The target is a bacterial N-acetyltransferase of the GNAT family, whose members transfer acetyl groups from acetyl-CoA. The site combines a strand near its N-terminus, a neighboring helix with hydrophobic and acidic side chains, nearby loops and the charged C-terminal end.

Target sequence: MRAGGKYALVPIREEDMQAIRIWRNDQIDVLRQRAPLSEEDQRRYYERVVRPSFDDPKPDLILFSYLLDGVLIGYGGLTHIDWDAERAEVSFLLETARTADEKRYADEFGIFLRMLQDVAFGDLGLNRLFAETYDIRPHHVAVLEQNGFEPEGRLRQHVKIRGRFVDALVHGCLKAWWERERSVLER

The starting design is a 66-residue minibinder: MSELRELAAILAEGEPDSDDAIVAEAKRLIKELGLKGIVRILYRTKSGKVYEFRYTKGELRYEEVR

Co-folded model of the target and the binder:
């Protein structure tokens, strides 16, 4: 736990959406996004996808604005939520400028992952989180593995980025592992 | 559900070390961020005490966990 800061995951805020658009466009090669998003694309996504999810009793998407001392530094959350299987996929993106510092990335993505696990396992009753990561992000993969996620497989030549085939790596994290770690830390 | 819409988590560290002061700080954080639904707070004092707060339906519950 990093001293001296206040990190928060708050319900995703409409005012954050255009900053998020810029970051997604900057980092498009690590995302499932097929083309740059216009301001109108992002506004429509908020109006047609994000806002309606707030009224759904069983949404397939729960997104957060990620704040440090009240300042937006990233976003993420749970996507492809399957309430029957009690699982969800992790989504995370840090402000582009913050990604250059490997230590900061590891700290801030690590804090996000811990807070998300507390929410998913402790508040939402999910059993499993999983992540798909393109094999062009070794630091991202390392942080997952340092924060409760275990490798589960490699999807060979799963995506094509700038004309080149790239593998995707799959990681999972189980509620039972989170419960065990909490028991040790609380002693 | 409106509670899922208002789900939030906070990780904070601060100077207060008495139960009353820490509870007041947790309430301040919830108000400052405008949070109304389900809020989880993990609060660490500089002395190393750790408190876990749960805010639901306007009620704040807590325990010292370390």
């Amino acid at each position: 736990m990093r001293a001296g800061g206040k990190y928060a995951l708050v319900p995703i805020r409409e005012e954050d959406m255009q900053a998020i658009r810029i970051w997604r466009n900057d980092q498009i090669d690590v995302l499932r996004q097929r083309a740059p998003l216009s301001e109108e694309d992002q506004r429509r996504y908020y109006e047609r996808v994000v806002r309606p999810s707030f009224d759904d009793p069983k949404p397939d998407l729960i997104l957060f604005s990620y704040l440090l001392d009240g300042v937006l530094i990233g976003y993420g959350g749970l996507t492809h939520i399957d309430w029957d299987a009690e699982r969800a996929e992790v989504s995370f993106l840090l402000e582009t400028a913050r990604t250059a510092d490997e230590k900061r990335y590891a700290d801030e993505f690590g804090i996000f992952l811990r807070m998300l696990q507390d929410v998913a396992f402790g508040d939402l009753g999910l059993n499993r989180l999983f992540a798909e990561t393109y094999d062009i992000r070794p630091h991202h993969v390392a942080v997952l593995e340092q924060n409760g996620f275990e490798p589960e497989g490699r999807l060979r030549q799963h995506v094509k980025i700038r004309g080149r085939f790239v593998d995707a790596l799959v990681h999972g994290c189980l509620k039972a592992w989170w419960e065990r770690e909490r028991s040790v830390l609380e002693r | 559900m409106s509670e899922l819409r208002e789900l939030a988590a906070i990780l904070a560290e601060g100077e207060p070390d008495s139960d009353d002061a820490i509870v007041a700080e947790a309430k301040r954080l919830i108000k400052e961020l405008g949070l109304k639904g389900i809020v989880r707070i993990l609060y660490r004092t500089k002395s190393g005490k750790v408190y876990e707060f749960r805010y639901t339906k306007g009620e704040l519950r807590y325990e010292e966990v370390r």

All structures and binding effects here are computed rather than measured, with each design judged by a model's score for its interface. Every replacement is in the binder, and each mutant is built on the running best and compared with it.

The first mutant, p.Glu13Lys with p.Arg66Ser, is far inferior by the score. Binder Glu13, in strand 1, grazes the target's Arg2 to Gly5, whereas lysine reaches only Gly5. At the binder's C-terminus, serine stays as peripheral as arginine. Elsewhere, binder Glu32 loses its salt bridge to target Lys6. A positive charge may be unwelcome near the target's basic N-terminus, but the two replacements cannot be separated.

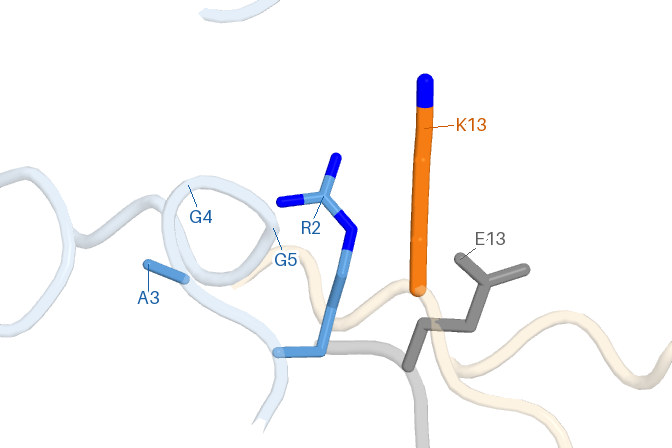
Binder p.Glu13Lys is shown with the old side chain in gray, the new one in orange and target Arg2, Ala3, Gly4 and Gly5 in blue. Each close-up shows one of several predicted models, with close polar atoms joined by dashes; the discussion ignores those that don't recur across predictions.

With p.Ala9Leu and p.Leu35Phe, the modelled interface deteriorates. Binder position 9 keeps the backbone hydrogen bond that pairs strand 1 with target Leu9, and its leucine now meets target Val119. In a binder loop, Phe35 rests on target Pro11 where leucine rested on Val10. Contacts shift around the binder's N-terminus, and its Leu7 leaves target Val119 and Asp123, suggesting that a larger residue 9 competes with its neighbor for space.

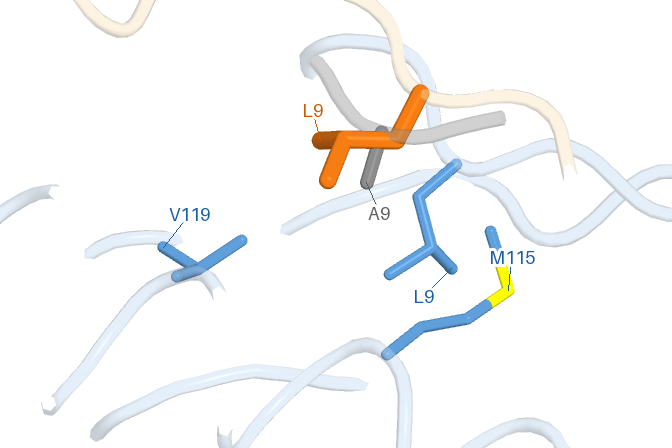
Binder p.Ala9Leu is shown with target Leu9, Met115 and Val119.

Combining p.Arg5Pro, p.Ala9Ile and p.Glu52Tyr is computed to be very unfavorable. In the starting design, binder Arg5 lies against target Phe54, binder Ala9 pairs with the target strand, and binder Glu52 forms a salt bridge with target Arg182. The mutant cannot be placed reliably, so there are no new contacts to compare. A constrained loop, a crowded strand or a lost charge could each contribute.

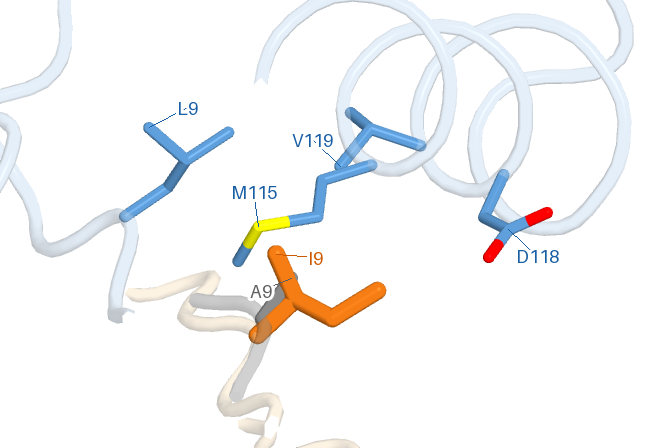
Binder p.Ala9Ile appears beside target Leu9, Met115, Asp118 and Val119.

The pair p.Arg40Met and p.Arg54Pro is expected to hurt badly. The original arginines, on binder strands 2 and 3, both form salt bridges with target Asp123, and the mutant has no trustworthy bound arrangement. Both charges are gone, and proline also lacks the backbone NH used in sheet hydrogen bonding, so the binder's own fold may suffer.

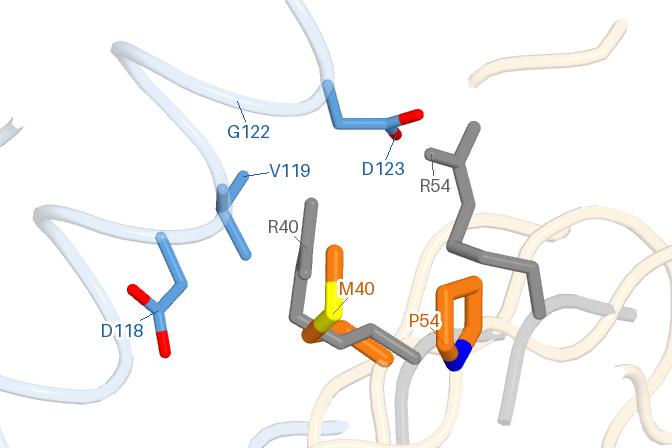
Binder p.Arg40Met and p.Arg54Pro are drawn with target Asp118, Val119, Gly122 and Asp123.

On its own, p.Leu11Gln improves the modelled interface, and this mutant replaces the starting design as the running best. The strand 1 leucine touches target Met1, Ile111 and Met115. Glutamine keeps the Met115 contact and the backbone hydrogen bond to target Tyr7, while binder Leu4 gains contact with target Trp83. Glutamine's methylenes can still cover a hydrophobic surface while its amide faces water, but the contacts do not clearly explain the gain.

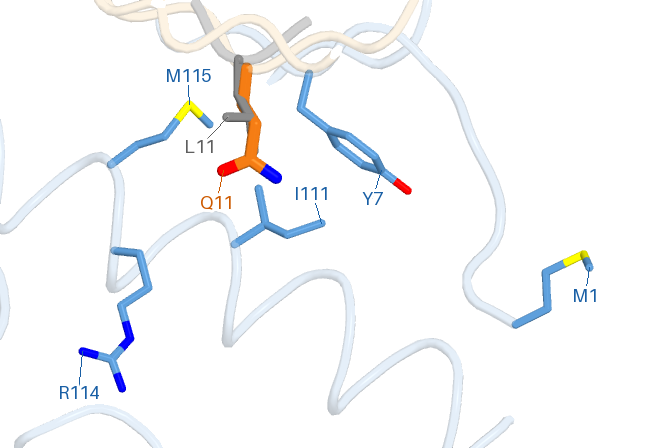
Binder p.Leu11Gln is shown among target Met1, Tyr7, Ile111, Arg114 and Met115.

Next, p.Arg5Phe leaves the score about where it was and is not kept. Both side chains lie against target Phe54 from the binder's N-terminal loop, and binder Ser2 adds a backbone hydrogen bond to that residue. An aromatic ring apparently offers little here beyond what arginine's long side chain supplies.

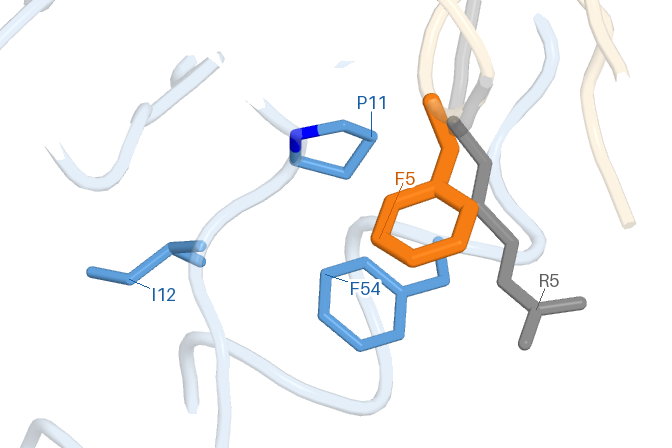
Binder p.Arg5Phe appears with target Pro11, Ile12 and Phe54.

The mutant carrying p.Leu33Phe and p.Glu52Met is expected to be a weaker binder. In the binder's helix, Phe33 settles against target Ala8 and Leu67, which leucine only brushes. On strand 3, however, methionine gives up the salt bridge to target Arg182 and just grazes target Asp118. Losing that charge pair may outweigh the added packing, though neither replacement is tested alone.

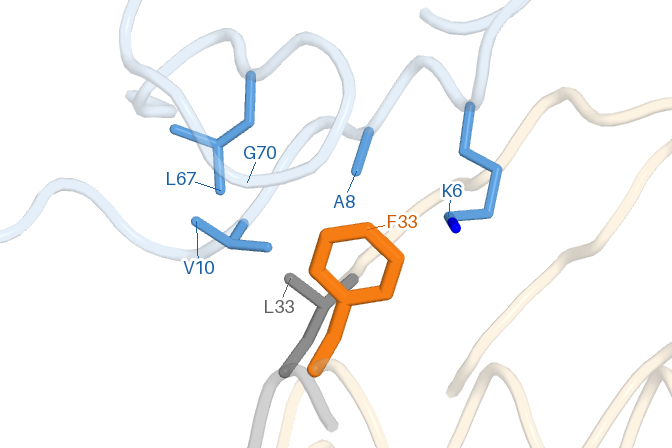
Binder p.Leu33Phe is shown near target Lys6, Ala8, Val10 and Leu67.

Together, p.Arg5Gln and p.Glu52Arg are computed to be favorable, and both join Gln11 in the running best. Where Arg5 simply leaned on target Phe54, binder Gln5 also hydrogen-bonds to the backbones of target Ser53 and Leu61 and to the Ser53 side chain, and touches target Ile62. An amide suits such a spot because it can both donate and accept hydrogen bonds. Binder position 52 swaps partners, now pairing with target Glu186 and facing a like charge in target Arg182. Binder Met1 and Ser2 also engage target Phe54, and binder Glu25 pairs with target Lys6. The richer loop contacts are a plausible cause, but the credit belongs to the pair.

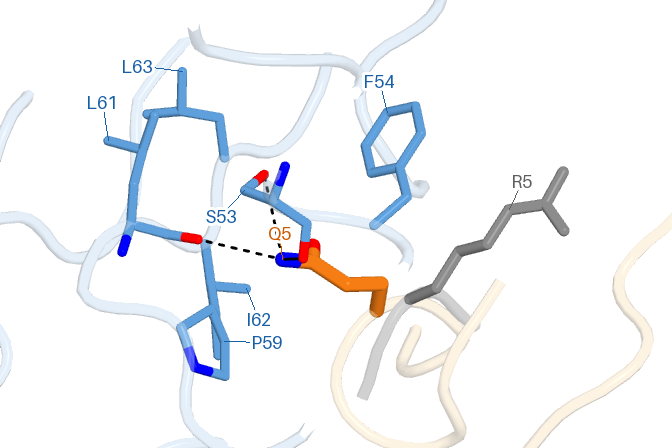
Binder p.Arg5Gln is drawn with target Ser53, Phe54, Pro59, Leu61 and Ile62.

The replacement p.Ile38Tyr is computed to be roughly neutral, so the running best stands. Isoleucine on binder strand 2 hardly reaches target Asp123, while tyrosine lies against it and makes a hydrogen bond. Meanwhile binder Leu4 loses target Leu124 and binder Leu7 loses target Val119, which may cancel the benefit.

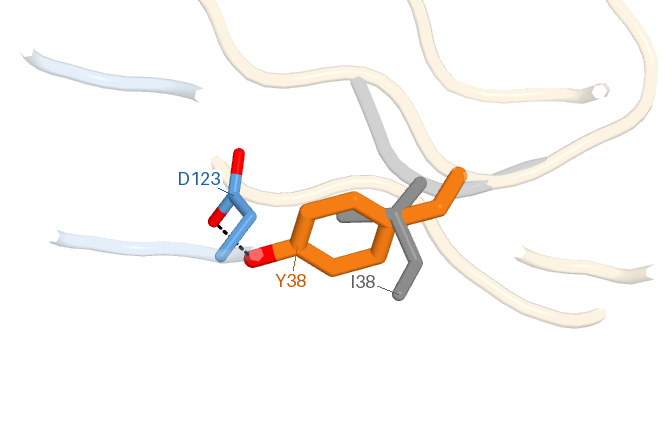
Binder p.Ile38Tyr is shown beside target Asp123.

With p.Ile10Glu, the modelled interface deteriorates sharply. Binder Ile10 makes only glancing contact with target Tyr7, Ala8 and Met115, yet the mutant has no dependable placement on the target. This residue sits between the two that pair with the target strand. A β-branched hydrophobic side chain may be needed to hold strand 1 in shape, a job for which glutamate is poorly suited.

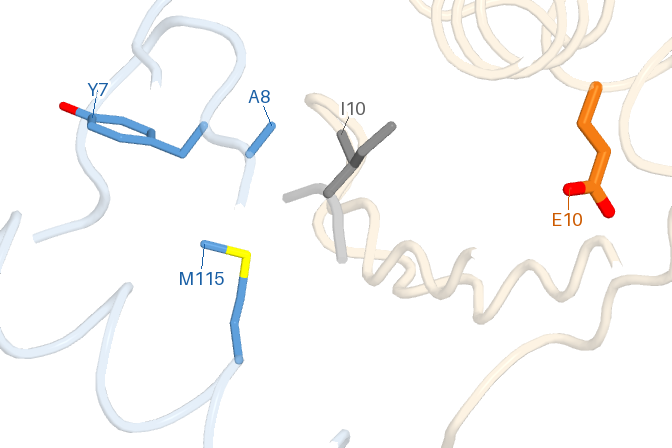
Binder p.Ile10Glu is laid onto the earlier design's pose, with target Tyr7, Ala8 and Met115.

A mutant with p.Leu7Ile and p.Glu63Lys is superior by the score, and both replacements are carried forward. Binder Ile7 covers the same target residues as leucine, namely Val119, Asp123 and Leu124, and its branching may suit the strand better. On strand 4, Glu63 sat close to target Glu186, whereas lysine has no persistent target contact, so a repulsion is probably relieved. Binder Arg52 gains a salt bridge to target Asp118 as binder Glu25 loses its bridge to target Lys6. Either replacement could be responsible.

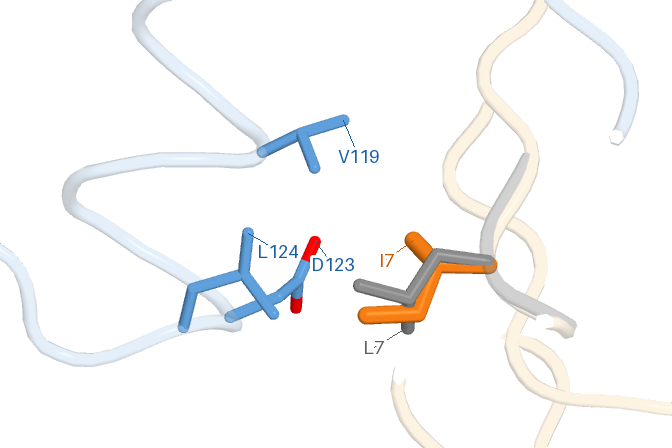
Binder p.Leu7Ile appears with target Val119, Asp123 and Leu124.

Introducing p.Ser18Thr is expected neither to help nor to hurt, and it is set aside. Neither side chain in this binder loop makes lasting contact with the target, which fits the result.

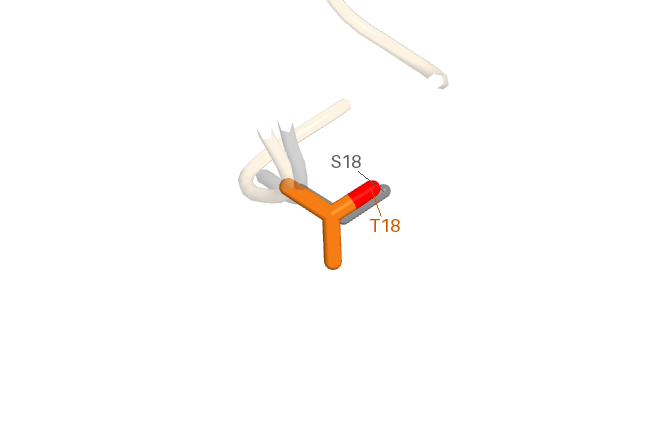
Binder p.Ser18Thr is shown with no target residue close enough to draw.

Pairing p.Leu4Ile with the reversion p.Gln11Leu gives about the same score, and neither is kept. Binder Ile4 retains target Pro59, Trp83 and Leu124 and adds Ile62. At binder position 11, both residues bond to the backbone of target Tyr7 and touch target Ile111 and Met115. Binder Arg52 loses its bridge to target Asp118. Glutamine's earlier advantage may depend on context, or Ile4 may offset its loss.

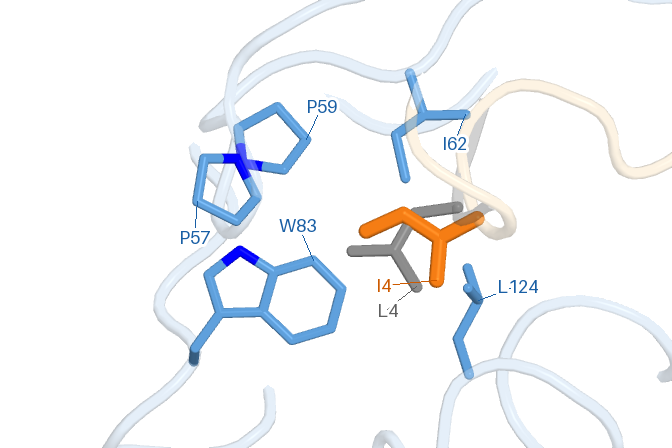
Binder p.Leu4Ile is drawn among target Pro57, Pro59, Ile62, Trp83 and Leu124.

The modelled interface holds steady with p.Glu13Asp, leaving the running best unchanged. Like glutamate, aspartate skims target Ala3, Gly4 and Gly5, and it also grazes target Arg2. Set beside the lysine-containing mutant, this is consistent with a preference for an acid here, without proving it.

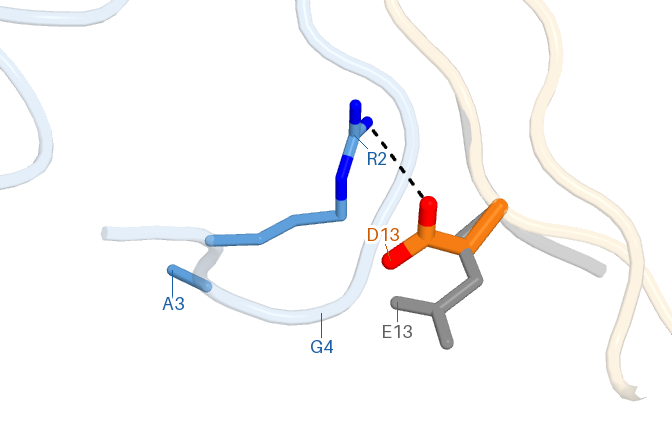
Binder p.Glu13Asp is shown near target Arg2, Ala3 and Gly4.

The triple mutant p.Glu6Asp, p.Ile38Gln and p.Arg40Glu comes out about level by the score and is not adopted. Binder residue 6 remains at the fringe of target Pro11, which binder Met1 now touches. Reversing the charge at position 40 sacrifices packing against target Asp118 and turns the salt bridge with target Asp123 into a meeting of like charges. It also ends the close approach of two positive charges at target Arg182, and binder Gln38 gains a hydrogen bond to Asp123. These effects may balance, and binder Arg40 appears dispensable in this combination.

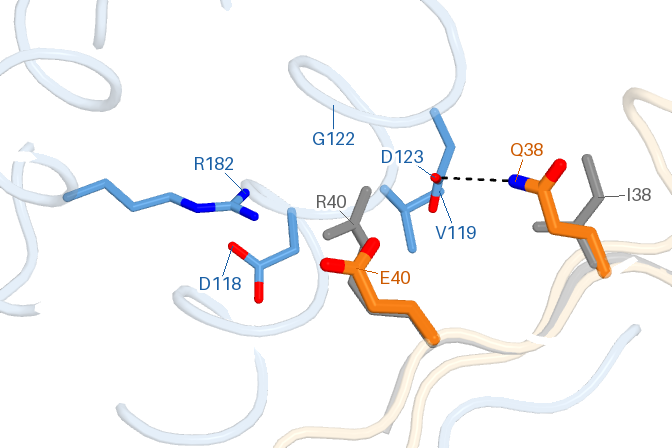
Binder p.Arg40Glu and p.Ile38Gln appear with target Asp118, Val119, Asp123 and Arg182.

By itself, p.Glu6Gln makes no appreciable computed difference, so glutamate stays. Either side chain only brushes target Pro11, suggesting that charge matters little at this loop position.

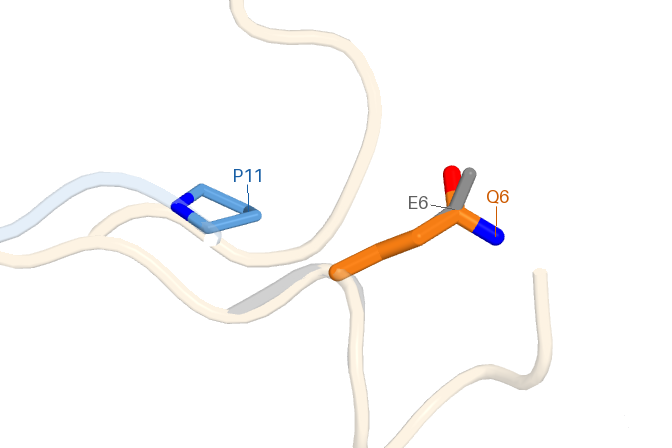
Binder p.Glu6Gln is shown beside target Pro11.

Making p.Ala9Arg and p.Ala12Ile in strand 1 is expected to hurt. Binder Arg9 keeps the backbone bond to target Leu9, trades contact with target Met115 for Asp118 and Val119, and forms salt bridges with target Asp118 and Asp123. Binder Ile12 rests on target Lys6, as alanine did. Although further contacts appear along the target strand, binder Ile7 loses target Val119 and binder Gln11 loses target Ile111 and Met115. As with leucine at position 9, added bulk seems to displace neighboring hydrophobic packing, and new salt bridges need not repay that.

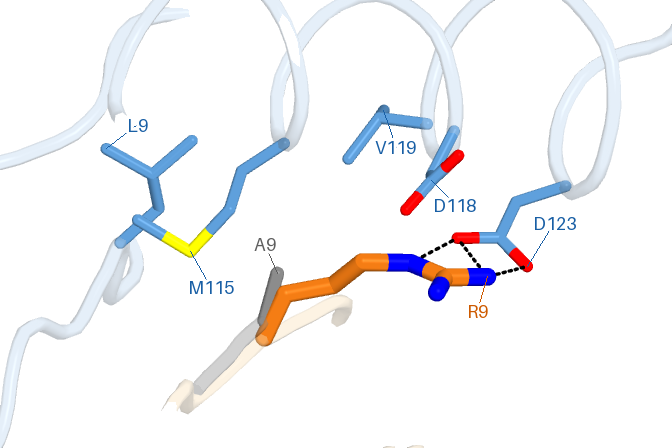
Binder p.Ala9Arg is drawn with target Leu9, Met115, Asp118, Val119 and Asp123.

With p.Ile22Val, p.Thr56Arg and p.Val65Ile, the mutant is expected to be a stronger binder and becomes the running best. Binder positions 22, in the helix, and 56, in strand 3, have no stable target contact before or after. On strand 4, Ile65 lies against target Glu186 as valine did. Binder Leu4 loses target Pro59 and binder Arg52 loses its bridge to target Asp118, so the contacts do not explain this gain.

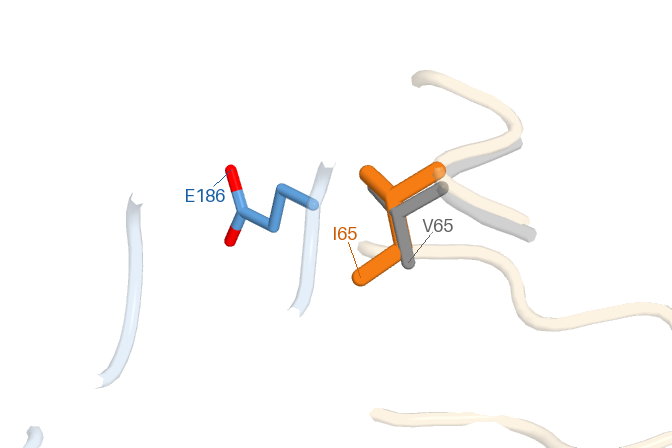
Binder p.Val65Ile is shown beside target Glu186.

That mutant is the best design overall, carrying p.Arg5Gln, p.Leu7Ile, p.Leu11Gln, p.Ile22Val, p.Glu52Arg, p.Thr56Arg, p.Glu63Lys and p.Val65Ile. It is far superior to the start by the score, and its interface is predicted with confidence.

Its sequence: MSELQEIAAIQAEGEPDSDDAVVAEAKRLIKELGLKGIVRILYRTKSGKVYRFRYRKGELRYKEIR

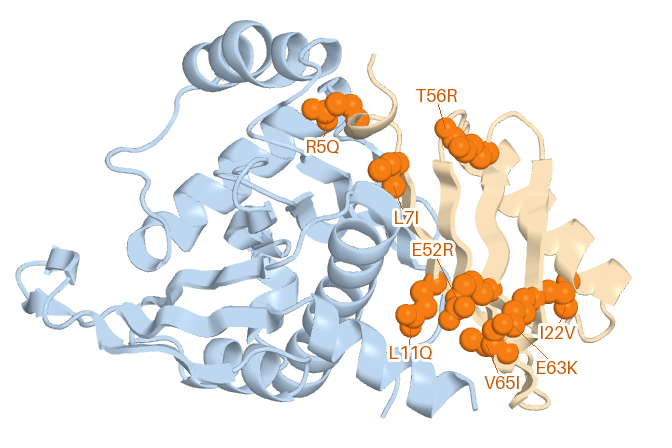
The whole final complex is shown with the target in pale blue, the binder in pale orange and the side chains that differ from the start as orange spheres.

For this target, the predictions favor a binder strand whose positions 9 and 11 pair with the backbone of target Leu9 and Tyr7. Along it, they favor isoleucine or leucine at 7 against target Val119 and Leu124, a small alanine at 9, isoleucine at 10, and glutamine at 11 over target Ile111 and Met115, with leucine workable in one combination. In the preceding loop, they favor an aliphatic residue at 4 for target Trp83 and Leu124, and glutamine at 5 to lie on target Phe54 and bond to the backbones of target Ser53 and Leu61.

Across the rest of the sheet, the favored design meets target Asp123 with binder Arg54 and the more replaceable Arg40, and target Glu186 with binder Arg52 and Ile65, leaving no acid at binder position 63. The clearest thing to avoid is glutamate at binder position 10. The predictions also argue against bulk at 9, proline at 5 or 54, lysine at 13 and an uncharged residue at 52, although each of those warnings comes from mutants with more than one replacement.